# Side-chain changes in an antibody Fv against a gammaproteobacterial AAA ATPase

The antibody Fv covered a surface of helices and loops on its target, an AAA ATPase from Gammaproteobacteria, where aromatic side chains lay among lysines, glutamates and serines. Nothing was tested at the bench, and all structures and effects on binding were computed.

Target sequence: MKKILIIGNSGSGKSWLSEQLSRKLQLQEVNLDSIVWEPGGYNRKRSPEAIEDEIASLRTQHSWVIEGVFGALAEQLIPSADTLLFLDLEWSVCESSLHARGSESSKQLDVEQAEKNFSELLQWASEYSERESKSSWQFHQLLFNDFHGKKIRFATRSQVNSFVAETTC

Starting Fv: VH: QVQLVQSGAEVKKPGSSVKVSCKASGYTFVFYEIHWVRQAPGQGLEWMGIIYPLDREAYYNQRFKGRVTITADESTSTAYMELSSLRSEDTAVYYCARGTGSGSAMEYWGQGTLVTVSS VL: DIVMTQTPLSLSVTPGQPASISCRSSQSLLNSFGKTYLHWYLQKPGQSPQLLIYKVSNRFSGVPDRFSGSGSGTDFTLKISRVEAEDVGVYYCMQGLQKPYTFGQGTKLEIK

The predicted pose of the binder on its target:
Amino acid sequence: MKKILIIGNSGSGKSWLSEQLSRKLQLQEVNLDSIVWEPGGYNRKRSPEAIEDEIASLRTQHSWVIEGVFGALAEQLIPSADTLLFLDLEWSVCESSLHARGSESSKQLDVEQAEKNFSELLQWASEYSERESKSSWQFHQLLFNDFHGKKIRFATRSQVNSFVAETTC
Amino acid sequence: QVQLVQSGAEVKKPGSSVKVSCKASGYTFVFYEIHWVRQAPGQGLEWMGIIYPLDREAYYNQRFKGRVTITADESTSTAYMELSSLRSEDTAVYYCARGTGSGSAMEYWGQGTLVTVSS
Amino acid sequence: DIVMTQTPLSLSVTPGQPASISCRSSQSLLNSFGKTYLHWYLQKPGQSPQLLIYKVSNRFSGVPDRFSGSGSGTDFTLKISRVEAEDVGVYYCMQGLQKPYTFGQGTKLEIK
Repeated sequence: MKKILIIGNSGSGKSWLSEQLSRKLQLQEVNLDSIVWEPGGYNRKRSPEAIEDEIASLRTQHSWVIEGVFGALAEQLIPSADTLLFLDLEWSVCESSLHARGSESSKQLDVEQAEKNFSELLQWASEYSERESKSSWQFHQLLFNDFHGKKIRFATRSQVNSFVAETTC
Repeated sequence: QVQLVQSGAEVKKPGSSVKVSCKASGYTFVFYEIHWVRQAPGQGLEWMGIIYPLDREAYYNQRFKGRVTITADESTSTAYMELSSLRSEDTAVYYCARGTGSGSAMEYWGQGTLVTVSS
Repeated sequence: DIVMTQTPLSLSVTPGQPASISCRSSQSLLNSFGKTYLHWYLQKPGQSPQLLIYKVSNRFSGVPDRFSGSGSGTDFTLKISRVEAEDVGVYYCMQGLQKPYTFGQGTKLEIK
């Protein structure tokens, strides 16, 4: 495994798995959020050209672990990936993880706005299985089904933990 | 409070283009799809297309393929619909509407923009 | 495209009486998760459409409980238990299962 792509819902543990594999396999770690957003949160997307340039750069690299919910970007990276990992956890597990991270209200002066933003994130993440965008269960499942390389679908955190424990350099 | 405010009425000549804006407020713009729906005078509703701002993906009713372009500017929380090669049959009120991401129910609607195409 | 057919196209109702509007789709609106993507809208005179009922039977926030939706598969009904003057307008069903999303022709409700 040298070019690993990780997909799944918000709160499914994609970033944790990416960090574990990056450390164990000595791979560059890339979060698709960092490609999509300007530094400083969810309020400014990068231009389509900037995103396209970053994806093109990643396609030329020898190794990486890349994770995100953005199926449209994942689709563009699929031809370069040797491994596809789908964190297909139940919503209740994802929801618990999102609540454990909480809103950023303790770090912000506007507690009411921070709680509203977190509520909207929860609502958006809860719609993962019913959405028809490329950031959805249906599209992630399509990518997984069509992938011809090494692929693993995880339904539980125990399965993810076992996979990490068995992974060796 | 969720609010969608559209650009003002337009009068256009056949063969020209129109671009209608839809400015959203009261929610996190990228988490919700925006639909475009039109209504010719005295007629029913016709779905034109949808944009998912988070993914920057738009899908169109095939009846408008090649003439309609739907975009979003996340920095201004604004969606746009551009209709080209206008005909008199394109005279209608054009609505934007915010969905939920589940089952395409359109929960909140803009006030509508009348586009009149006359020679 | 999924064709949506409403009946009747026009309805005249005495205030306080019930009203019923039928919507039929050319194919089932049930998805693989067991959800049915049939929605109802009201367009009052001179206004934008407003959501009444989503996914067959769920009232949208602020919609009075005199409005109810029912049905399955291809056959759906919107009922108003007691029509009020503010209920005048055009009612549309819409399928949200398959793009392009499509509306019924509309049912104009008038007060006698």

Antibody residues are marked HC (heavy chain) or LC (light chain) and numbered sequentially along each chain, without an antibody numbering scheme. Unmarked residues belong to the target. Each round was compared with the parent sequence, the best design up to that point.

## 1. HC R56D

HC R56D, in CDR-H2, greatly improved predicted binding. The arginine had rested against Lys45 and Pro48 and hydrogen-bonded to the Arg46 backbone, but its positive charge lay close to that of Lys45. Aspartate formed a salt bridge with this lysine, so the gain probably came from turning repulsion into attraction. The change was kept.

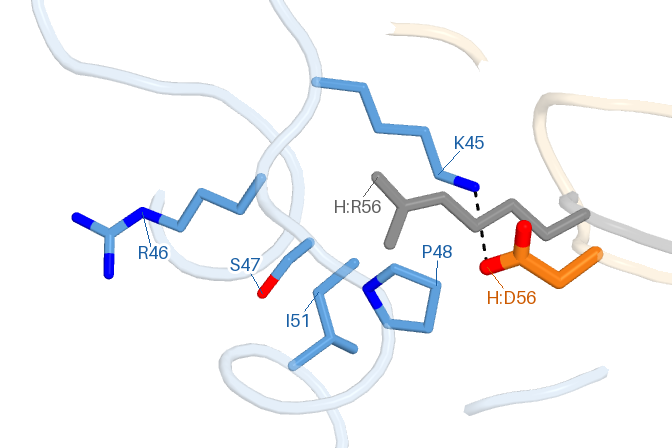
HC R56D beside target Lys45, Arg46 and Pro48, with the old side chain in gray, the new one in orange and target residues in blue. Throughout, dashed lines are the polar contacts of just the one model drawn; a bond that most other predictions lack is treated as absent in the text.

## 2. HC F31E

With HC F31E in CDR-H1, the modelled interaction became far weaker. The phenylalanine had lain against Trp37, Glu120 and Trp124, a partly aromatic, partly acidic site that likely disfavored a carboxylate. The variant could not be placed reliably on the target and was dropped.

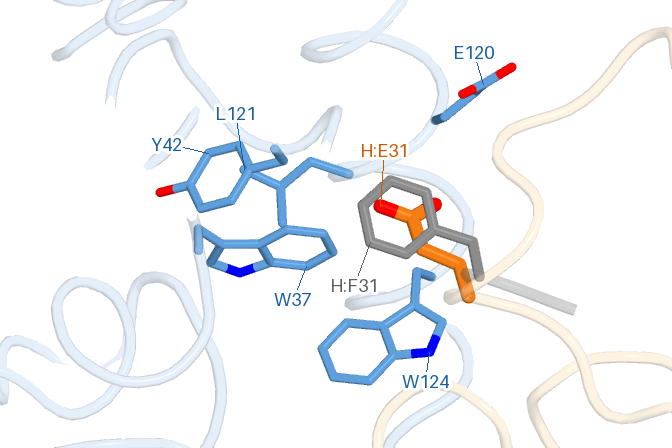
HC F31E with target Trp37, Glu120, Leu121 and Trp124.

## 3. HC V30I and LC K99Y

Pairing HC V30I in CDR-H1 with LC K99Y in CDR-L3 sharply reduced predicted binding. In the parent sequence, the valine touched Trp37 and Lys45, and the LC lysine formed a salt bridge with Glu132. Crowding or the loss of that charge pair could have been responsible, but the variant's placement was too uncertain to show new contacts. Neither change was kept.

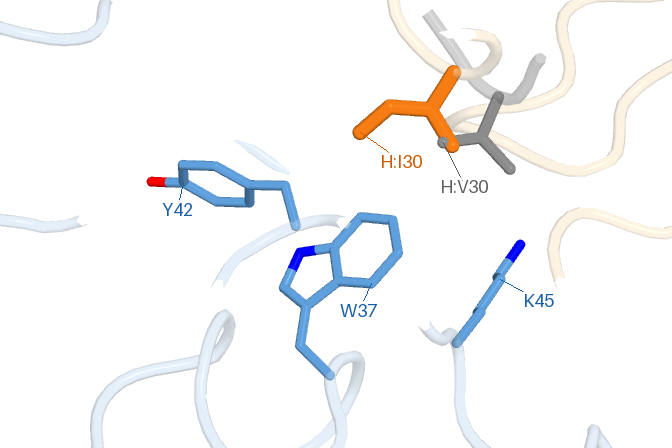
HC V30I with target Trp37, Tyr42 and Lys45.

## 4. HC Y32R

The modelled interaction grew stronger with HC Y32R in CDR-H1. Tyrosine had only grazed Glu120, whereas the long, positively charged arginine reached Glu127 and formed a salt bridge. This apparently outweighed the loss of packing between HC Ser102 and Glu127, and the change joined the parent sequence.

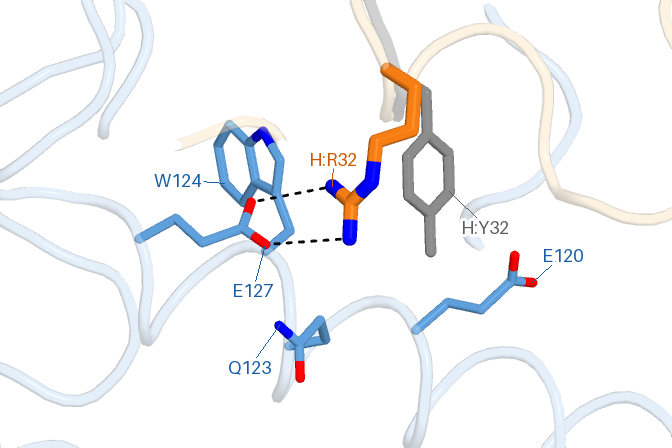
HC Y32R near target Glu120, Gln123 and Glu127.

## 5. HC R32F

At the same position, HC R32F reduced predicted binding. Phenylalanine settled against Glu120 and Gln123 but could not pair with Glu127, and the salt bridge from HC Asp56 to Lys45 also disappeared. Both aromatic residues had now fared worse than arginine, suggesting that charge mattered more than ring packing here. Arginine stayed.

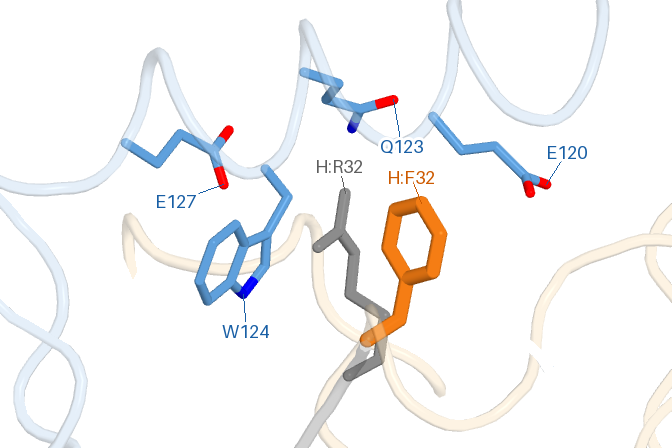
HC R32F near target Glu120, Gln123 and Glu127.

## 6. HC G101L and HC S104L

The CDR-H3 changes HC G101L and HC S104L together weakened the modelled interaction. Both original residues had made only marginal contact. HC Leu101 lay against Gln123 and Glu127, with a hydrogen bond from its backbone to the latter, and HC Leu104 met Glu132. However, HC Arg32 lost its salt bridge to Glu127. Nonpolar bulk on an acidic surface was probably a poor exchange for that bridge, and the pair was discarded.

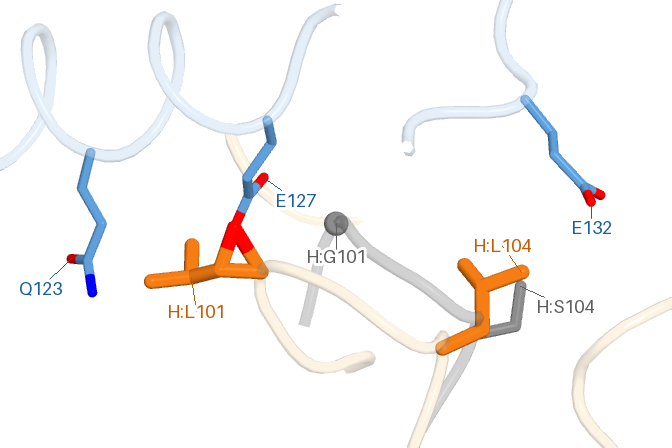
HC G101L and HC S104L with target Gln123, Glu127 and Glu132.

## 7. HC T28Q and LC K55D

Predicted binding fell when HC T28Q in CDR-H1 accompanied LC K55D in CDR-L2. Glutamine preserved the threonine's hydrogen bonds to Glu120 and traded contact with Asn43 for contact with Asn117. The aspartate lost the lysine's salt bridge to Glu130, and LC Tyr37 lost its hydrogen bond there, although LC Lys35 gained a bridge. Disruption around Glu130 was a plausible cause, but the changes were not tested separately. Both were dropped.

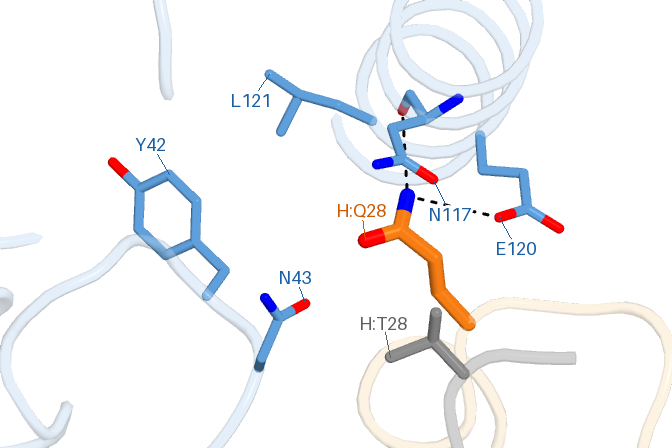
HC T28Q among target Asn43, Asn117 and Glu120.

## 8. LC G96H

LC G96H, in CDR-L3, left predicted binding essentially unchanged. Like glycine, histidine only brushed Glu132, so the larger side chain seemed to be tolerated without finding a useful partner. The parent sequence retained glycine.

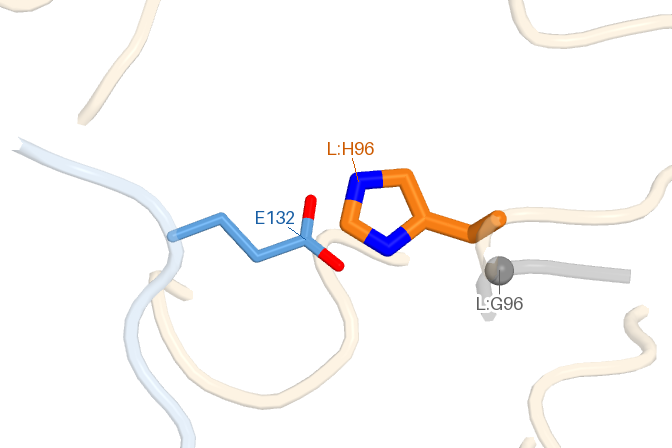
LC G96H beside target Glu132.

## 9. LC K55H

LC K55H made the modelled interaction weaker. Histidine, shorter than lysine and mostly uncharged, lost the salt bridge to Glu130 and found no lasting contact. As in round 7, LC Lys35 paired with Glu130 while LC Tyr37 let go, suggesting that the substitute bridge did not fully replace the original arrangement. The change was rejected.

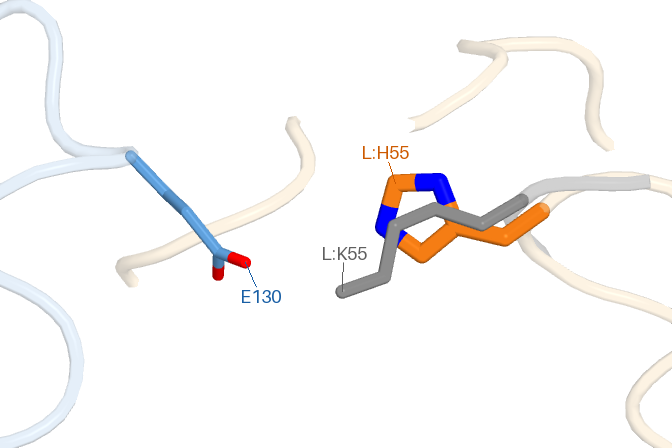
LC K55H beside target Glu130.

## 10. HC F31E

HC F31E, repeated in a parent sequence that now carried HC Arg32, again greatly reduced predicted binding. Packing against Trp37, Glu120, Leu121 and Trp124 gave way to a negative charge close to Glu120, and the backbone of HC Thr28 lost its hydrogen bond to that residue. Lost hydrophobic contact and charge repulsion probably both contributed. Phenylalanine remained.

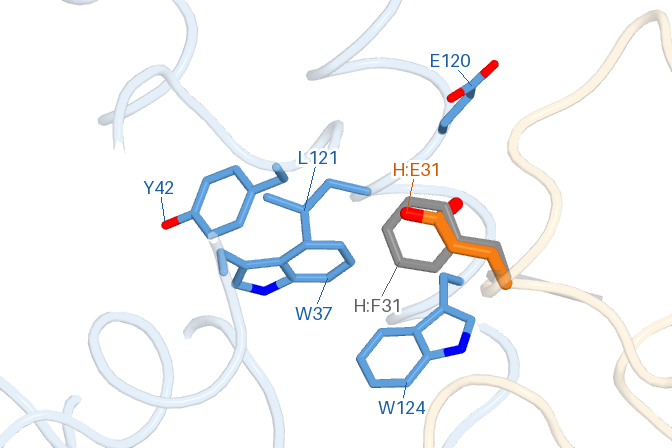
HC F31E among target Trp37, Glu120, Leu121 and Trp124.

## 11. HC Y52T

A weaker modelled interaction followed HC Y52T in CDR-H2. Tyrosine had covered Glu132 and Ser133, while the shorter threonine scarcely reached Ser133. Hydrogen bonds from HC Asp55 to Ser133 and Ser135 and from HC Ser102 to Glu130 also vanished, so the ring may have supported the surrounding polar network. The change was not kept.

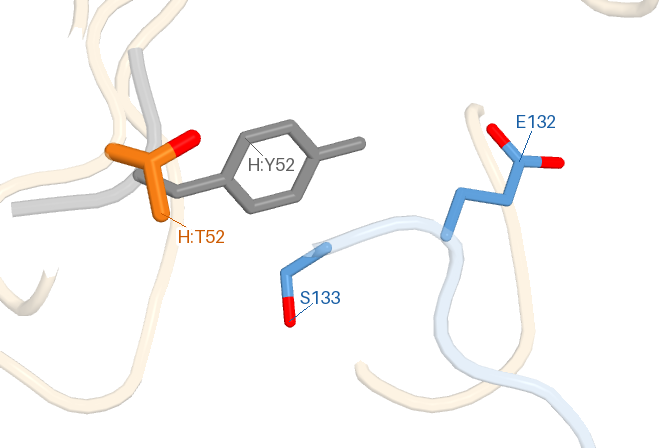
HC Y52T with target Glu132 and Ser133.

## 12. HC T28N and LC K99R

Together, HC T28N and LC K99R improved predicted binding. Asparagine kept the bond from its own backbone to Glu120 and hydrogen-bonded to the Tyr42 backbone, giving up the threonine's side-chain bond to Glu120 and its contact with Asn43. Arginine replaced the lysine's salt bridge to Glu132 with a hydrogen bond to that residue's backbone. The HC Gly101 backbone also gained a bond to Glu127. Better hydrogen-bond geometry may explain the gain, though neither change could be credited alone. Both were carried forward.

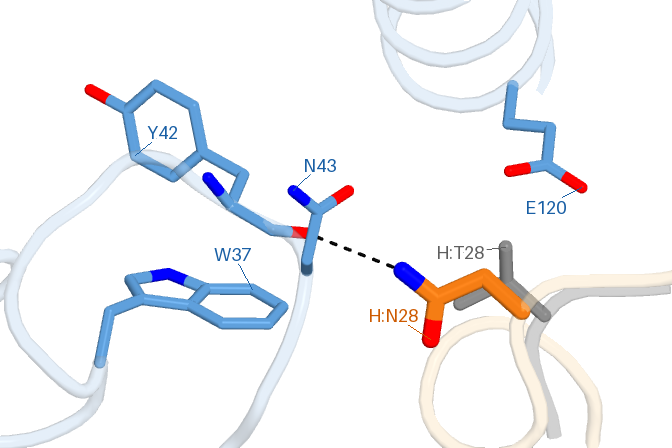
HC T28N with target Tyr42, Asn43 and Glu120.

## 13. LC F33T

Predicted binding was about the same after LC F33T in CDR-L1. Phenylalanine had leaned on Ser129 and Trp137, whereas threonine only skimmed Ser129 and Glu130. The ring's packing therefore appeared to contribute little, and the parent sequence was left as it was.

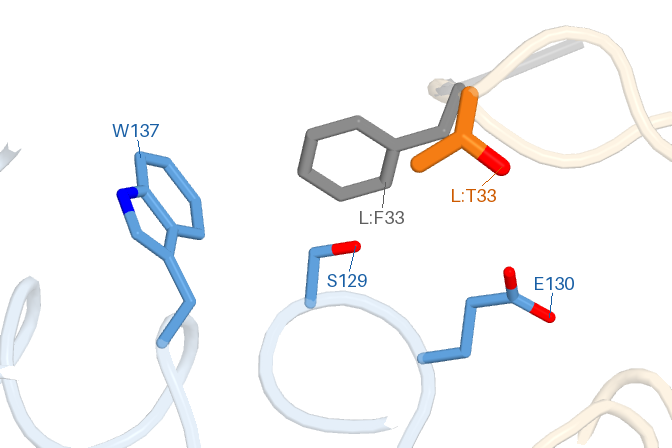
LC F33T near target Ser129, Glu130 and Trp137.

## 14. HC R32N and HC G101Y

Combining HC R32N with HC G101Y reduced predicted binding. Asparagine lost the salt bridge to Glu127 and made no stable contact. Tyrosine lay against Glu127 but lacked the hydrogen bonds that the glycine backbone had made to Glu127 and the Arg131 backbone. Either loss could have mattered, and neither change was adopted.

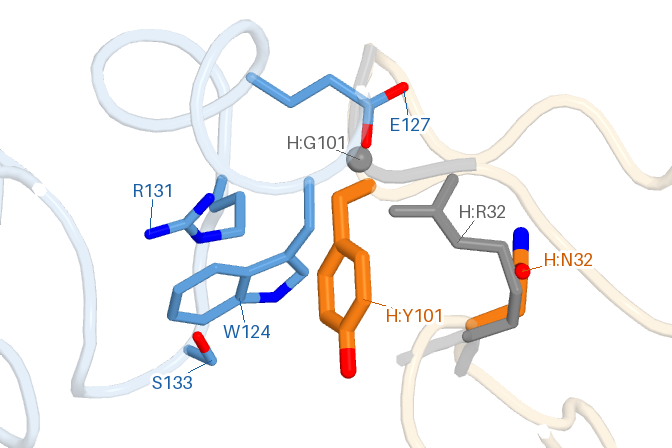
HC R32N and HC G101Y with target Trp124, Glu127 and Arg131.

## The final design and the target's preferences

The best design came from round 12 and carried HC T28N, HC Y32R, HC R56D and LC K99R. Its predicted binding was far better than that of the starting Fv, and its interface was modelled with confidence.

Final Fv: VH: QVQLVQSGAEVKKPGSSVKVSCKASGYNFVFREIHWVRQAPGQGLEWMGIIYPLDDEAYYNQRFKGRVTITADESTSTAYMELSSLRSEDTAVYYCARGTGSGSAMEYWGQGTLVTVSS VL: DIVMTQTPLSLSVTPGQPASISCRSSQSLLNSFGKTYLHWYLQKPGQSPQLLIYKVSNRFSGVPDRFSGSGSGTDFTLKISRVEAEDVGVYYCMQGLQRPYTFGQGTKLEIK

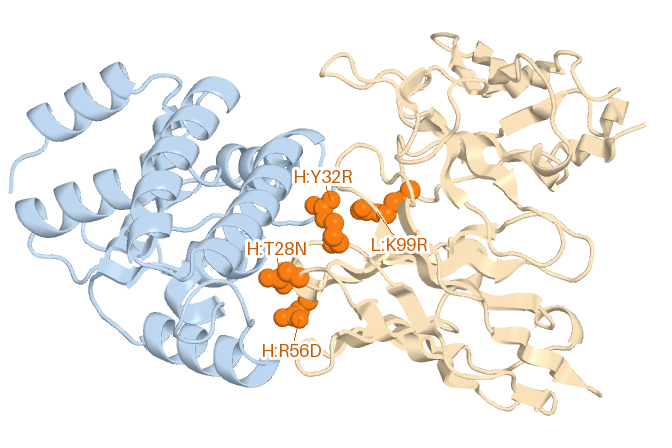
The final complex, with the target in pale blue, the Fv in pale orange and side chains that differ from the start as orange spheres.

The predictions favored an aromatic and hydrophobic center, with HC Phe31 against Trp37, Leu121 and Trp124. HC Leu54, which was never varied, also covered Trp37, Phe70 and Trp124. HC Tyr52 was preferred to a smaller residue at Ser133, whereas the ring of LC Phe33 appeared dispensable.

Around this center, the predictions favored complementary charges: HC Asp56 for Lys45, HC Arg32 for Glu127, and LC Lys55 near Glu130, although that last bridge was not evident in the final model. HC Asn28 and LC Arg99, both hydrogen-bonding to the target backbone, were favored as a pair. The predictions argued against placing like charges beside Lys45 or Glu120, removing the positive charge at HC position 32, and, on the evidence of paired changes only, replacing HC Gly101 with a bulky residue.